# Fitting a nanobody to a PqqD family protein

Exposed β-strands offer a binder an awkward mixture of chemistry. At this site on an HPr-rel-A system PqqD family protein from Dechloromonas, greasy side chains lay among acidic and polar ones, so a partner had to cover the former without burying the latter unpaired. All structures here were modelled, and each gain or loss of binding was judged by computation rather than measured.

Target sequence: MPEAIIFLQSTDLIFRVFEDEDLAVVYDPRNGNTHLFSIVAHELYQLLASAPATLQELKFSLFQRFSDDDQDMITAAVDAAFVQLQCADLIDIVAN

Starting nanobody: EVQLVESGGGLVQAGGSLRLSCVASGIIDPNNYLAWYRQPPGNERDWVATILGDYLFYADSVKGRFTVSRDNAKNTLYLQMNSLEPEDTATYYCWDRDNDIWGQGTLVTVSS

The two are predicted to dock like this:
């Protein structure tokens, strides 16, 4: 199976993070849209802003950052956050 | 075992151009994920550009100024760098992600 590489379409998004609510309000200057992202989606965005990655690589980075948390919970949070990025038209996915 | 060797680095004035080459010692699958990274002095390696099959991707900081390409017959990856800025000063590395092989790097210094 090809391993898909994820590329970020824009690094210009503006975030306001509310960690106590596990949320970030996001303004996308490309289209004027506003989104409500999880903190994990904000983390994925930042990782992708520095370099392209596979979903597996992104999960690994977050496992290391949140090493005290249940890995099943981190996996579910990353999968949901990935969908948020896709729905906001922020990523390209290319088969390798 | 395949090895990657970068060349073409040097000292250049701001606004100038350089072309970097990355030559593989053996055959590289033409569909491999090939990339350029750079490491500014005292900093982490930063992604610059990727060629993956027919797809080309660039970091925002280099879009419109840098072009990645490859010559499969020569097993060579290129990075054409135009309109160079002092912020482009770094050691440039090529990477074959599929084989997890890095070159040893070539230094680019851009003077003001």
């Amino acid at each position: 199976m090809p391993e898909a590489i994820i590329f970020l379409q824009s690094t210009d998004l503006i975030f306001r993070v509310f960690e106590d609510e596990d949320l970030a309000v996001v303004y996308d200057p490309r289209n004027g849209n506003t989104h409500l992202f999880s903190i994990v989606a904000h983390e994925l965005y930042q990782l992708l802003a520095s370099a392209p990655a596979t979903l597996q690589e992104l999960k690994f980075s977050l496992f290391q950052r949140f090493s005290d948390d249940d890995q099943d919970m981190i996996t579910a949070a990353v999968d949901a956050a990935f969908v948020q990025l896709q729905c906001a038209d922020l990523i390209d996915i290319v088969a390798n | 075992e395949v090895q990657l060797v970068e060349s073409g680095g040097g000292l250049v004035q701001a606004g100038g151009s350089l072309r970097l080459s990355c030559v593989a010692s053996g055959i590289i699958d033409p569909n491999n994920y090939l990339a350029w990274y750079r490491q500014p002095p005292g900093n982490e390696r930063d992604w610059v550009a990727t060629i993956l099959g027919d797809y080309l991707f660039y970091a925002d900081s280099v879009k419109g100024r840098f072009t990645v390409s490859r010559d499969n017959a020569k097993n060579t990856l290129y990075l054409q760098m135009n309109s160079l800025e002092p912020e482009d000063t770094a050691t440039y590395y090529c990477w074959d992600r599929d084989n997890d092989i890095w070159g040893q790097g070539t230094l680019v210094t851009v003077s003001s």

Numbering runs sequentially along each chain and follows no antibody scheme.

In the starting model, the binder's Tyr33 (CDR1), Thr50, Leu52, Tyr55 and Phe57 (CDR2) covered a strand patch formed by the target's Ile5, Phe7 and Val94. Arg97 and Asp98 (CDR3) reached the target's Glu57 and Asn96, respectively. From the framework, Trp47 lay against the target's Phe7, Ala51 and Pro52, while Asp60 hydrogen-bonded to its Thr11. Each mutant was built from the baseline, meaning the best design so far, and compared with it.

## F57Y/R97T/D98G

The modelled interface after F57Y/R97T/D98G was far less stable, and the baseline stood. The binder's Phe57 had rested on the target's Phe7 and Val94, Arg97 had formed a salt bridge with Glu57, and Asp98 had hydrogen-bonded to Asn96. Threonine and glycine could hardly replace those polar links, but with no reliable pose and simultaneous mutations, the cause stayed open.

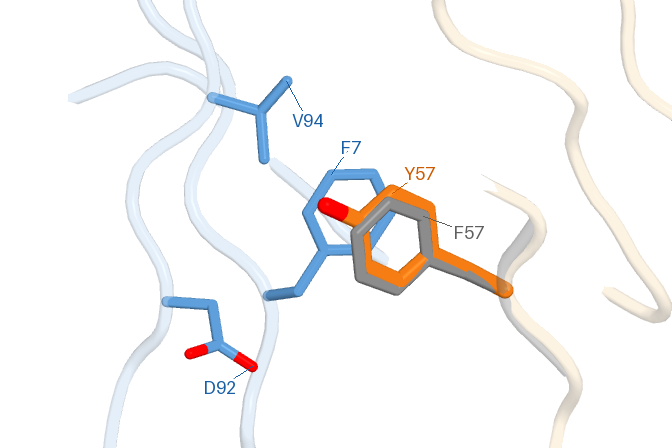
F57Y laid onto the baseline pose near the target's Phe7, Asp92 and Val94, with the old side chain gray, the new one orange and target residues blue. Each close-up shows one of several predicted models, with close polar atoms joined by dashes; the text follows the consensus of the predictions, so the two can differ.

## T50R

T50R was predicted to be a much weaker binder and was dropped. The binder's small Thr50 had sat against the target's Phe7. The mutant found no dependable placement, perhaps because a long, charged arginine was hard to accommodate there.

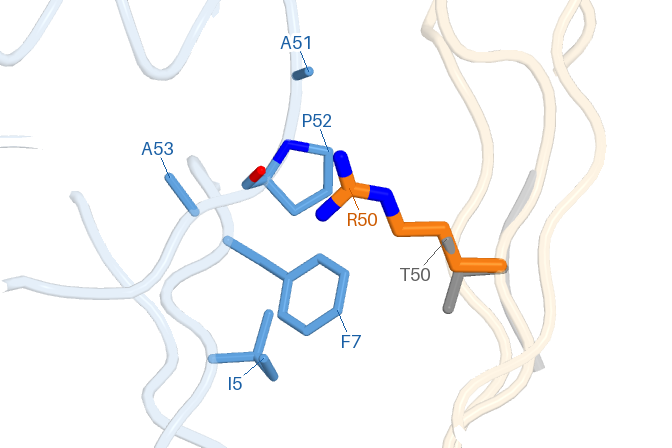
T50R superimposed on the baseline pose, with the target's Ile5, Phe7 and Pro52.

## Y33K

Once Y33K was introduced, the computed interaction weakened sharply, so the baseline stayed. The binder's Tyr33 had covered the target's Ile5. Lysine's position could not be established, but it probably made a poor substitute for a broad ring over a hydrocarbon side chain.

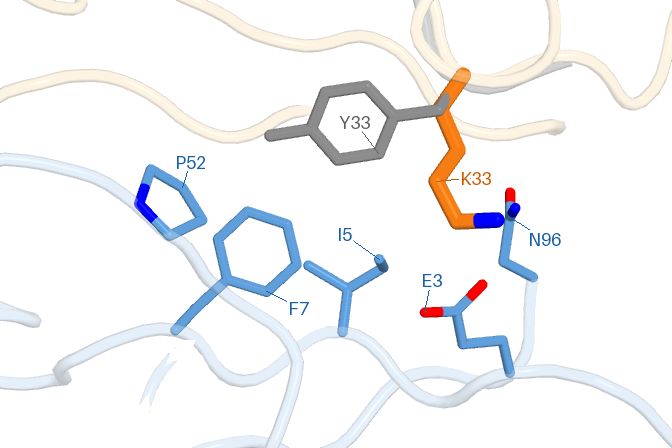
Y33K placed in the baseline pose near the target's Glu3, Ile5 and Phe7.

## N32Y/T50V/F57W

The predicted effect of N32Y/T50V/F57W was a large reduction in binding, and it was discarded. The binder's Asn32 had made no lasting target contact, whereas Thr50 and Phe57 had both touched the target's Phe7. Added bulk or the loss of threonine's hydroxyl might have mattered, but the uncertain pose could not distinguish them.

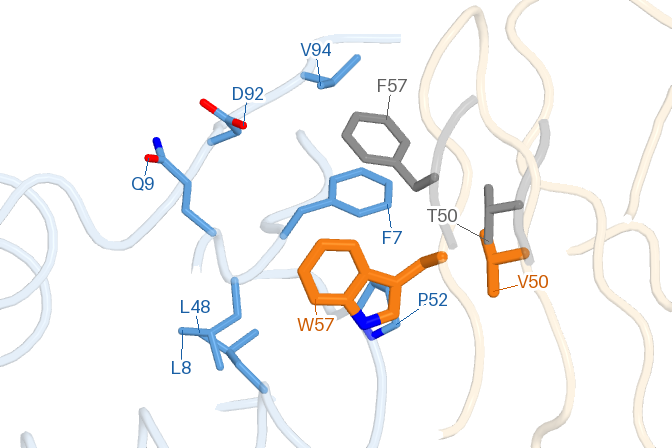
F57W and T50V with the target's Phe7, Pro52 and Val94.

## L52V/F57A/R97W

After L52V/F57A/R97W, the modelled interface was much less stable, leaving the baseline in place. The binder's Leu52 had spanned the target's Ile5, Val94 and Asn96. This mutant shortened it, removed the ring at 57 and eliminated the charge at 97. No credible complex emerged, and no single mutation could be blamed.

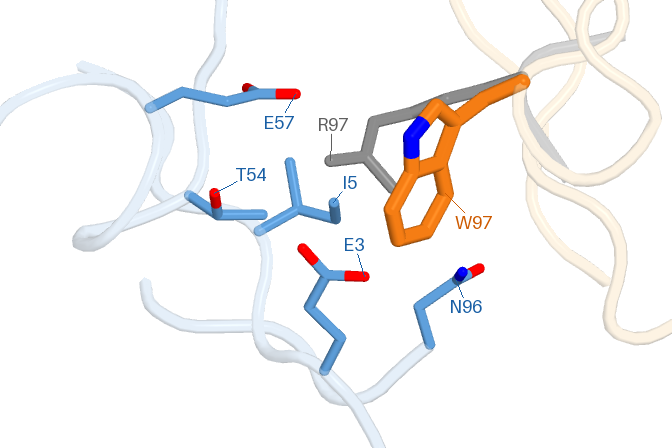
R97W overlaid on the baseline pose beside the target's Glu3, Ile5 and Glu57.

## N31L

N31L was computed to be the weaker binder and was set aside. The binder's Asn31, in CDR1, had only grazed the target's Asn96, yet the leucine mutant lacked a trustworthy pose. So faint a contact did not explain the loss.

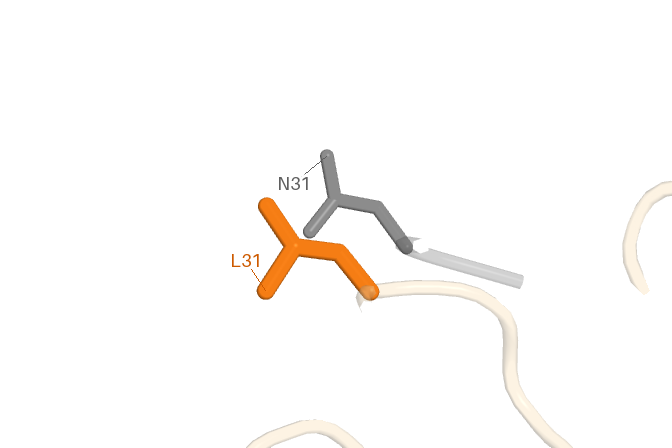
N31L, with no target residue near enough to be drawn.

## R97N

With R97N, the predicted interaction weakened greatly, and arginine was retained. The binder's Arg97 had both leaned on the target's Ile5 and paired with its Glu57. Short, neutral asparagine presumably could not do both jobs, and the mutant had no settled pose.

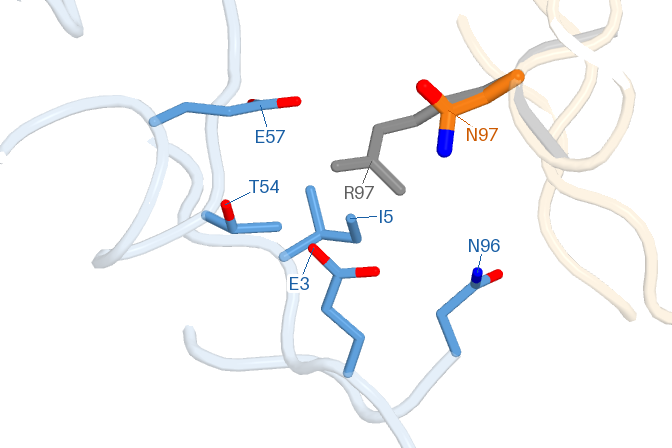
R97N mapped onto the baseline pose near the target's Glu3, Ile5 and Glu57.

## L52N

L52N brought a steep reduction in computed binding and was not kept. Asparagine resembles leucine in size, so the likely problem was polarity: the binder would have presented an amide to the target's Ile5 and Val94. The model gave no firm placement to confirm this.

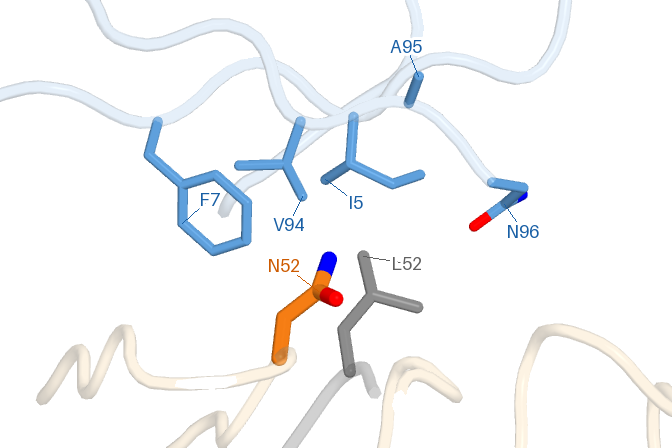
L52N with the target's Ile5, Val94 and Asn96.

## Y33T

The interface after Y33T was predicted to be far less stable, so tyrosine remained. The binder again lost its ring over the target's Ile5, and again could not be positioned reliably. Since neutral threonine fared poorly as lysine had, the missing ring seemed a better explanation than charge.

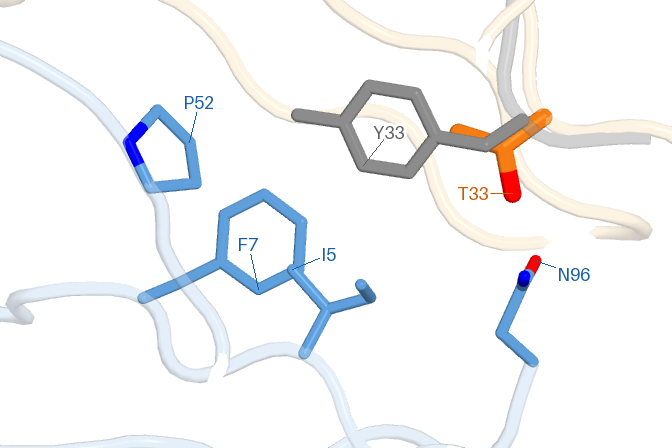
Y33T set into the baseline pose near the target's Ile5, Phe7 and Pro52.

## F57L

F57L was predicted to be the stronger binder and became the baseline. The binder's Leu57 kept contact with the target's Phe7 but gave up Val94. Its neighbours shifted: Tyr33 reached the target's Pro52 and Tyr55 reached Phe7, while Thr50 left Phe7. The gain may have come from this repacking, and position 57 evidently needed no ring.

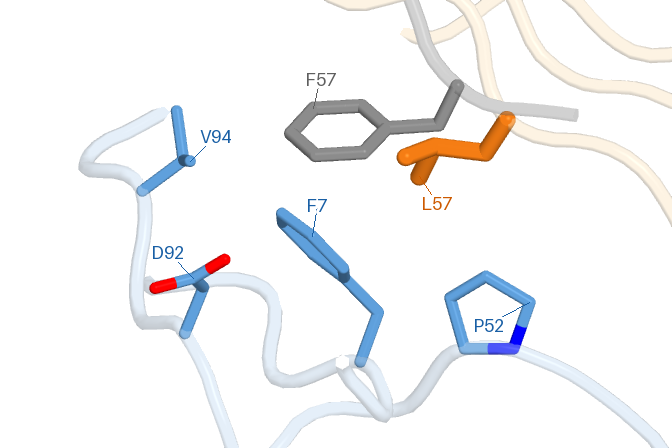
F57L with the target's Phe7, Pro52 and Val94.

## Y33R/L52S/D98R

Once Y33R/L52S/D98R was introduced, the modelled interaction weakened severely, and the F57L baseline held. The binder's Tyr33 had covered the target's Ile5 and Pro52, Leu52 had covered Ile5 and Val94, and Asp98 had bonded to Asn96. No convincing pose remained. Losing hydrophobic cover fitted earlier results at 33 and 52, though the individual effects were inseparable.

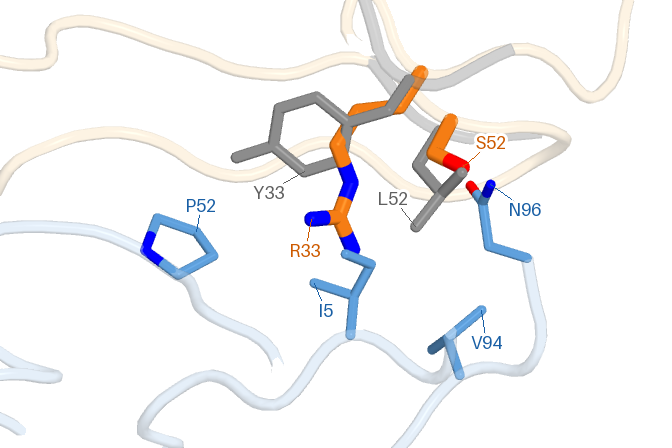
Y33R and L52S laid onto the baseline pose near the target's Ile5, Pro52 and Val94.

## R97S

The computed effect of R97S was a large drop in binding, so the baseline was unchanged. Serine lacked the reach and charge with which the binder's Arg97 had engaged the target's Ile5 and Glu57, which probably explained why no stable placement was found.

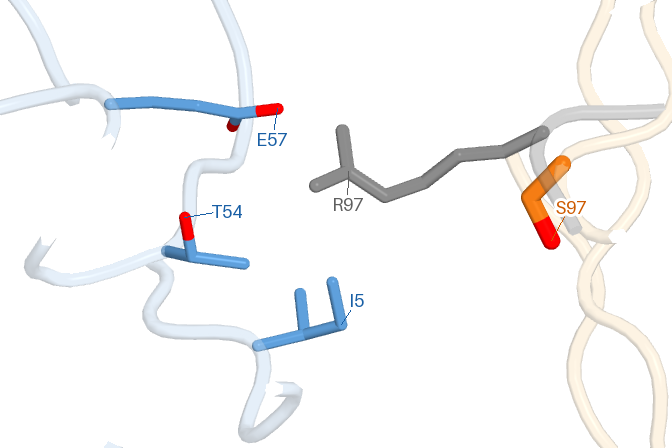
R97S superimposed on the baseline pose with the target's Ile5, Thr54 and Glu57.

## L57Y

The modelled interface after L57Y was about as stable as before, and leucine stayed. The binder's Tyr57 kept the target's Phe7 and added packing and a hydrogen bond with Asp92. Tyr33, Thr50 and Leu52 also gained contact with Phe7, but Tyr55 lost it and Tyr33 left Pro52. These trades apparently cancelled, a reminder that a new hydrogen bond need not bring a net gain.

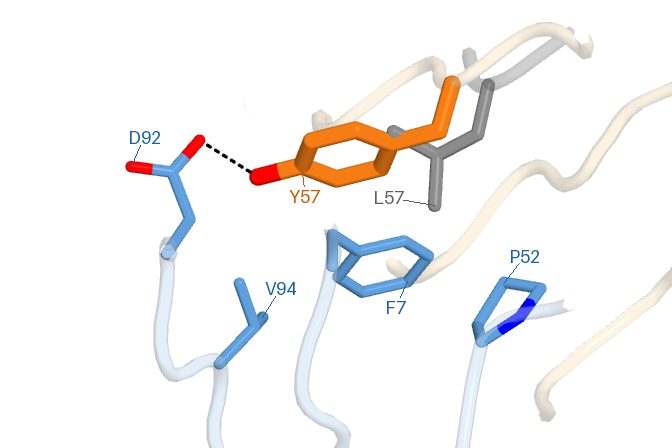
L57Y with the target's Phe7, Asp92 and Val94.

## R97Y

R97Y was expected to bind far more weakly and was rejected. Tyrosine offered the binder bulk that might have covered the target's Ile5, but no charge for Glu57, and its pose was unresolved. With small and large neutral replacements all faring badly, the salt bridge looked important.

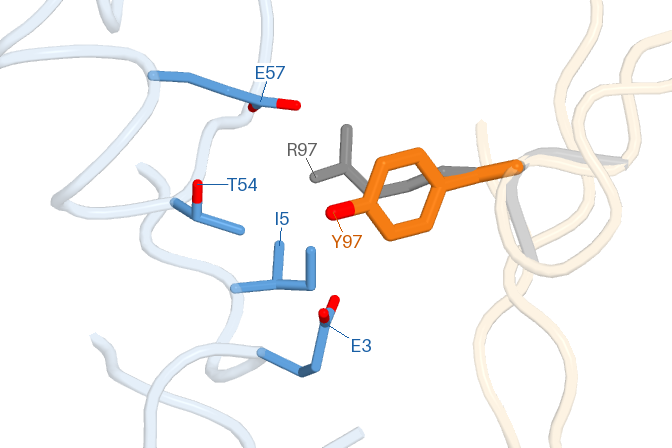
R97Y overlaid on the baseline pose near the target's Glu3, Ile5 and Glu57.

## D98N

With D98N, the predicted interaction strengthened, and the mutation joined F57L in the baseline. The binder's Asn98 preserved the hydrogen bond to the target's Asn96. Shedding a negative charge beside an acidic surface plausibly helped. Elsewhere, the binder's Asp60 no longer sat close to the target's like-charged Asp12.

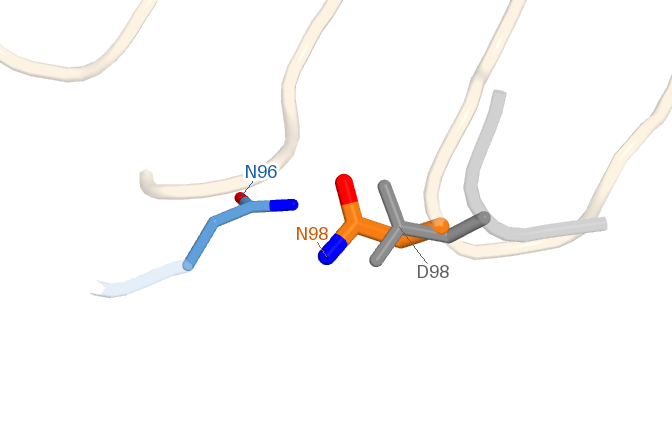
D98N with the target's Asn96.

## G53Q/Y55K/L57D

G53Q/Y55K/L57D improved computed binding and was carried forward. In the binder's CDR2, Gly53 had made no steady contact, whereas Gln53 hydrogen-bonded to the backbone of the target's Ala95. Lys55 kept tyrosine's contacts with Phe7 and Val94 and added a salt bridge with Asp92, as a hydrocarbon stem with a charged tip can. Asp57, like leucine, touched Phe7.

The binder's Thr50 and Leu52 also gained Phe7, while Tyr33 left Pro52 and Asp60 stopped packing against Thr11, though it still hydrogen-bonded there. The new polar links may have driven the gain, but no mutation was tested alone.

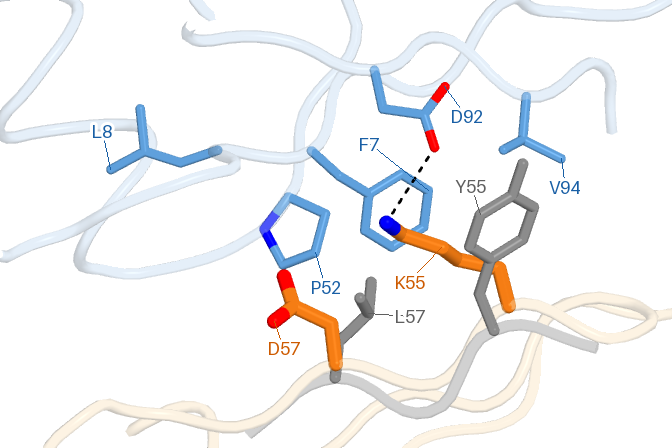
Y55K and L57D with the target's Phe7, Asp92 and Val94.

## The resulting design

The best design carried G53Q/Y55K/F57D/D98N relative to the start. It was predicted to bind far better, with a confidently modelled interface in which the binder's Arg97 paired with both Glu3 and Glu57 of the target.

Final sequence: EVQLVESGGGLVQAGGSLRLSCVASGIIDPNNYLAWYRQPPGNERDWVATILQDKLDYADSVKGRFTVSRDNAKNTLYLQMNSLEPEDTATYYCWDRNNDIWGQGTLVTVSS

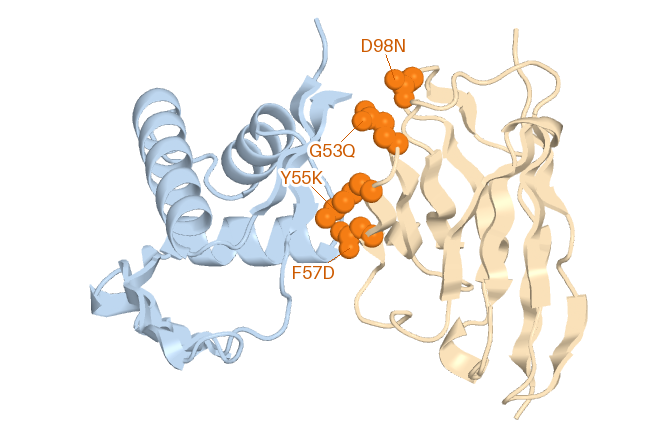
The final complex, with the target pale blue, the binder pale orange and side chains that differ from the start as orange spheres.

## What this target wants

The predictions favored hydrophobic cover for the target's Ile5, Phe7 and Val94, supplied by the binder's aromatic Tyr33, aliphatic Leu52 and compact Thr50. Framework Trp47 and Asp60 extended the interface but were never varied.

Around that patch, the models favored a long cation at binder position 97 for the target's glutamates and a neutral amide at 98 for Asn96. Gln53 for the Ala95 backbone and Lys55 for Asp92 were supported only as a package with Asp57. Position 57 was permissive, touching Phe7 with aromatic, aliphatic or acidic side chains.

The predictions argued against removing the ring at 33, making 52 polar, neutralizing 97 or placing leucine at 31. Positive charge was no general remedy for this acidic target: it fared badly at 33 and 50, and was favored where it could reach a carboxylate while preserving the packing.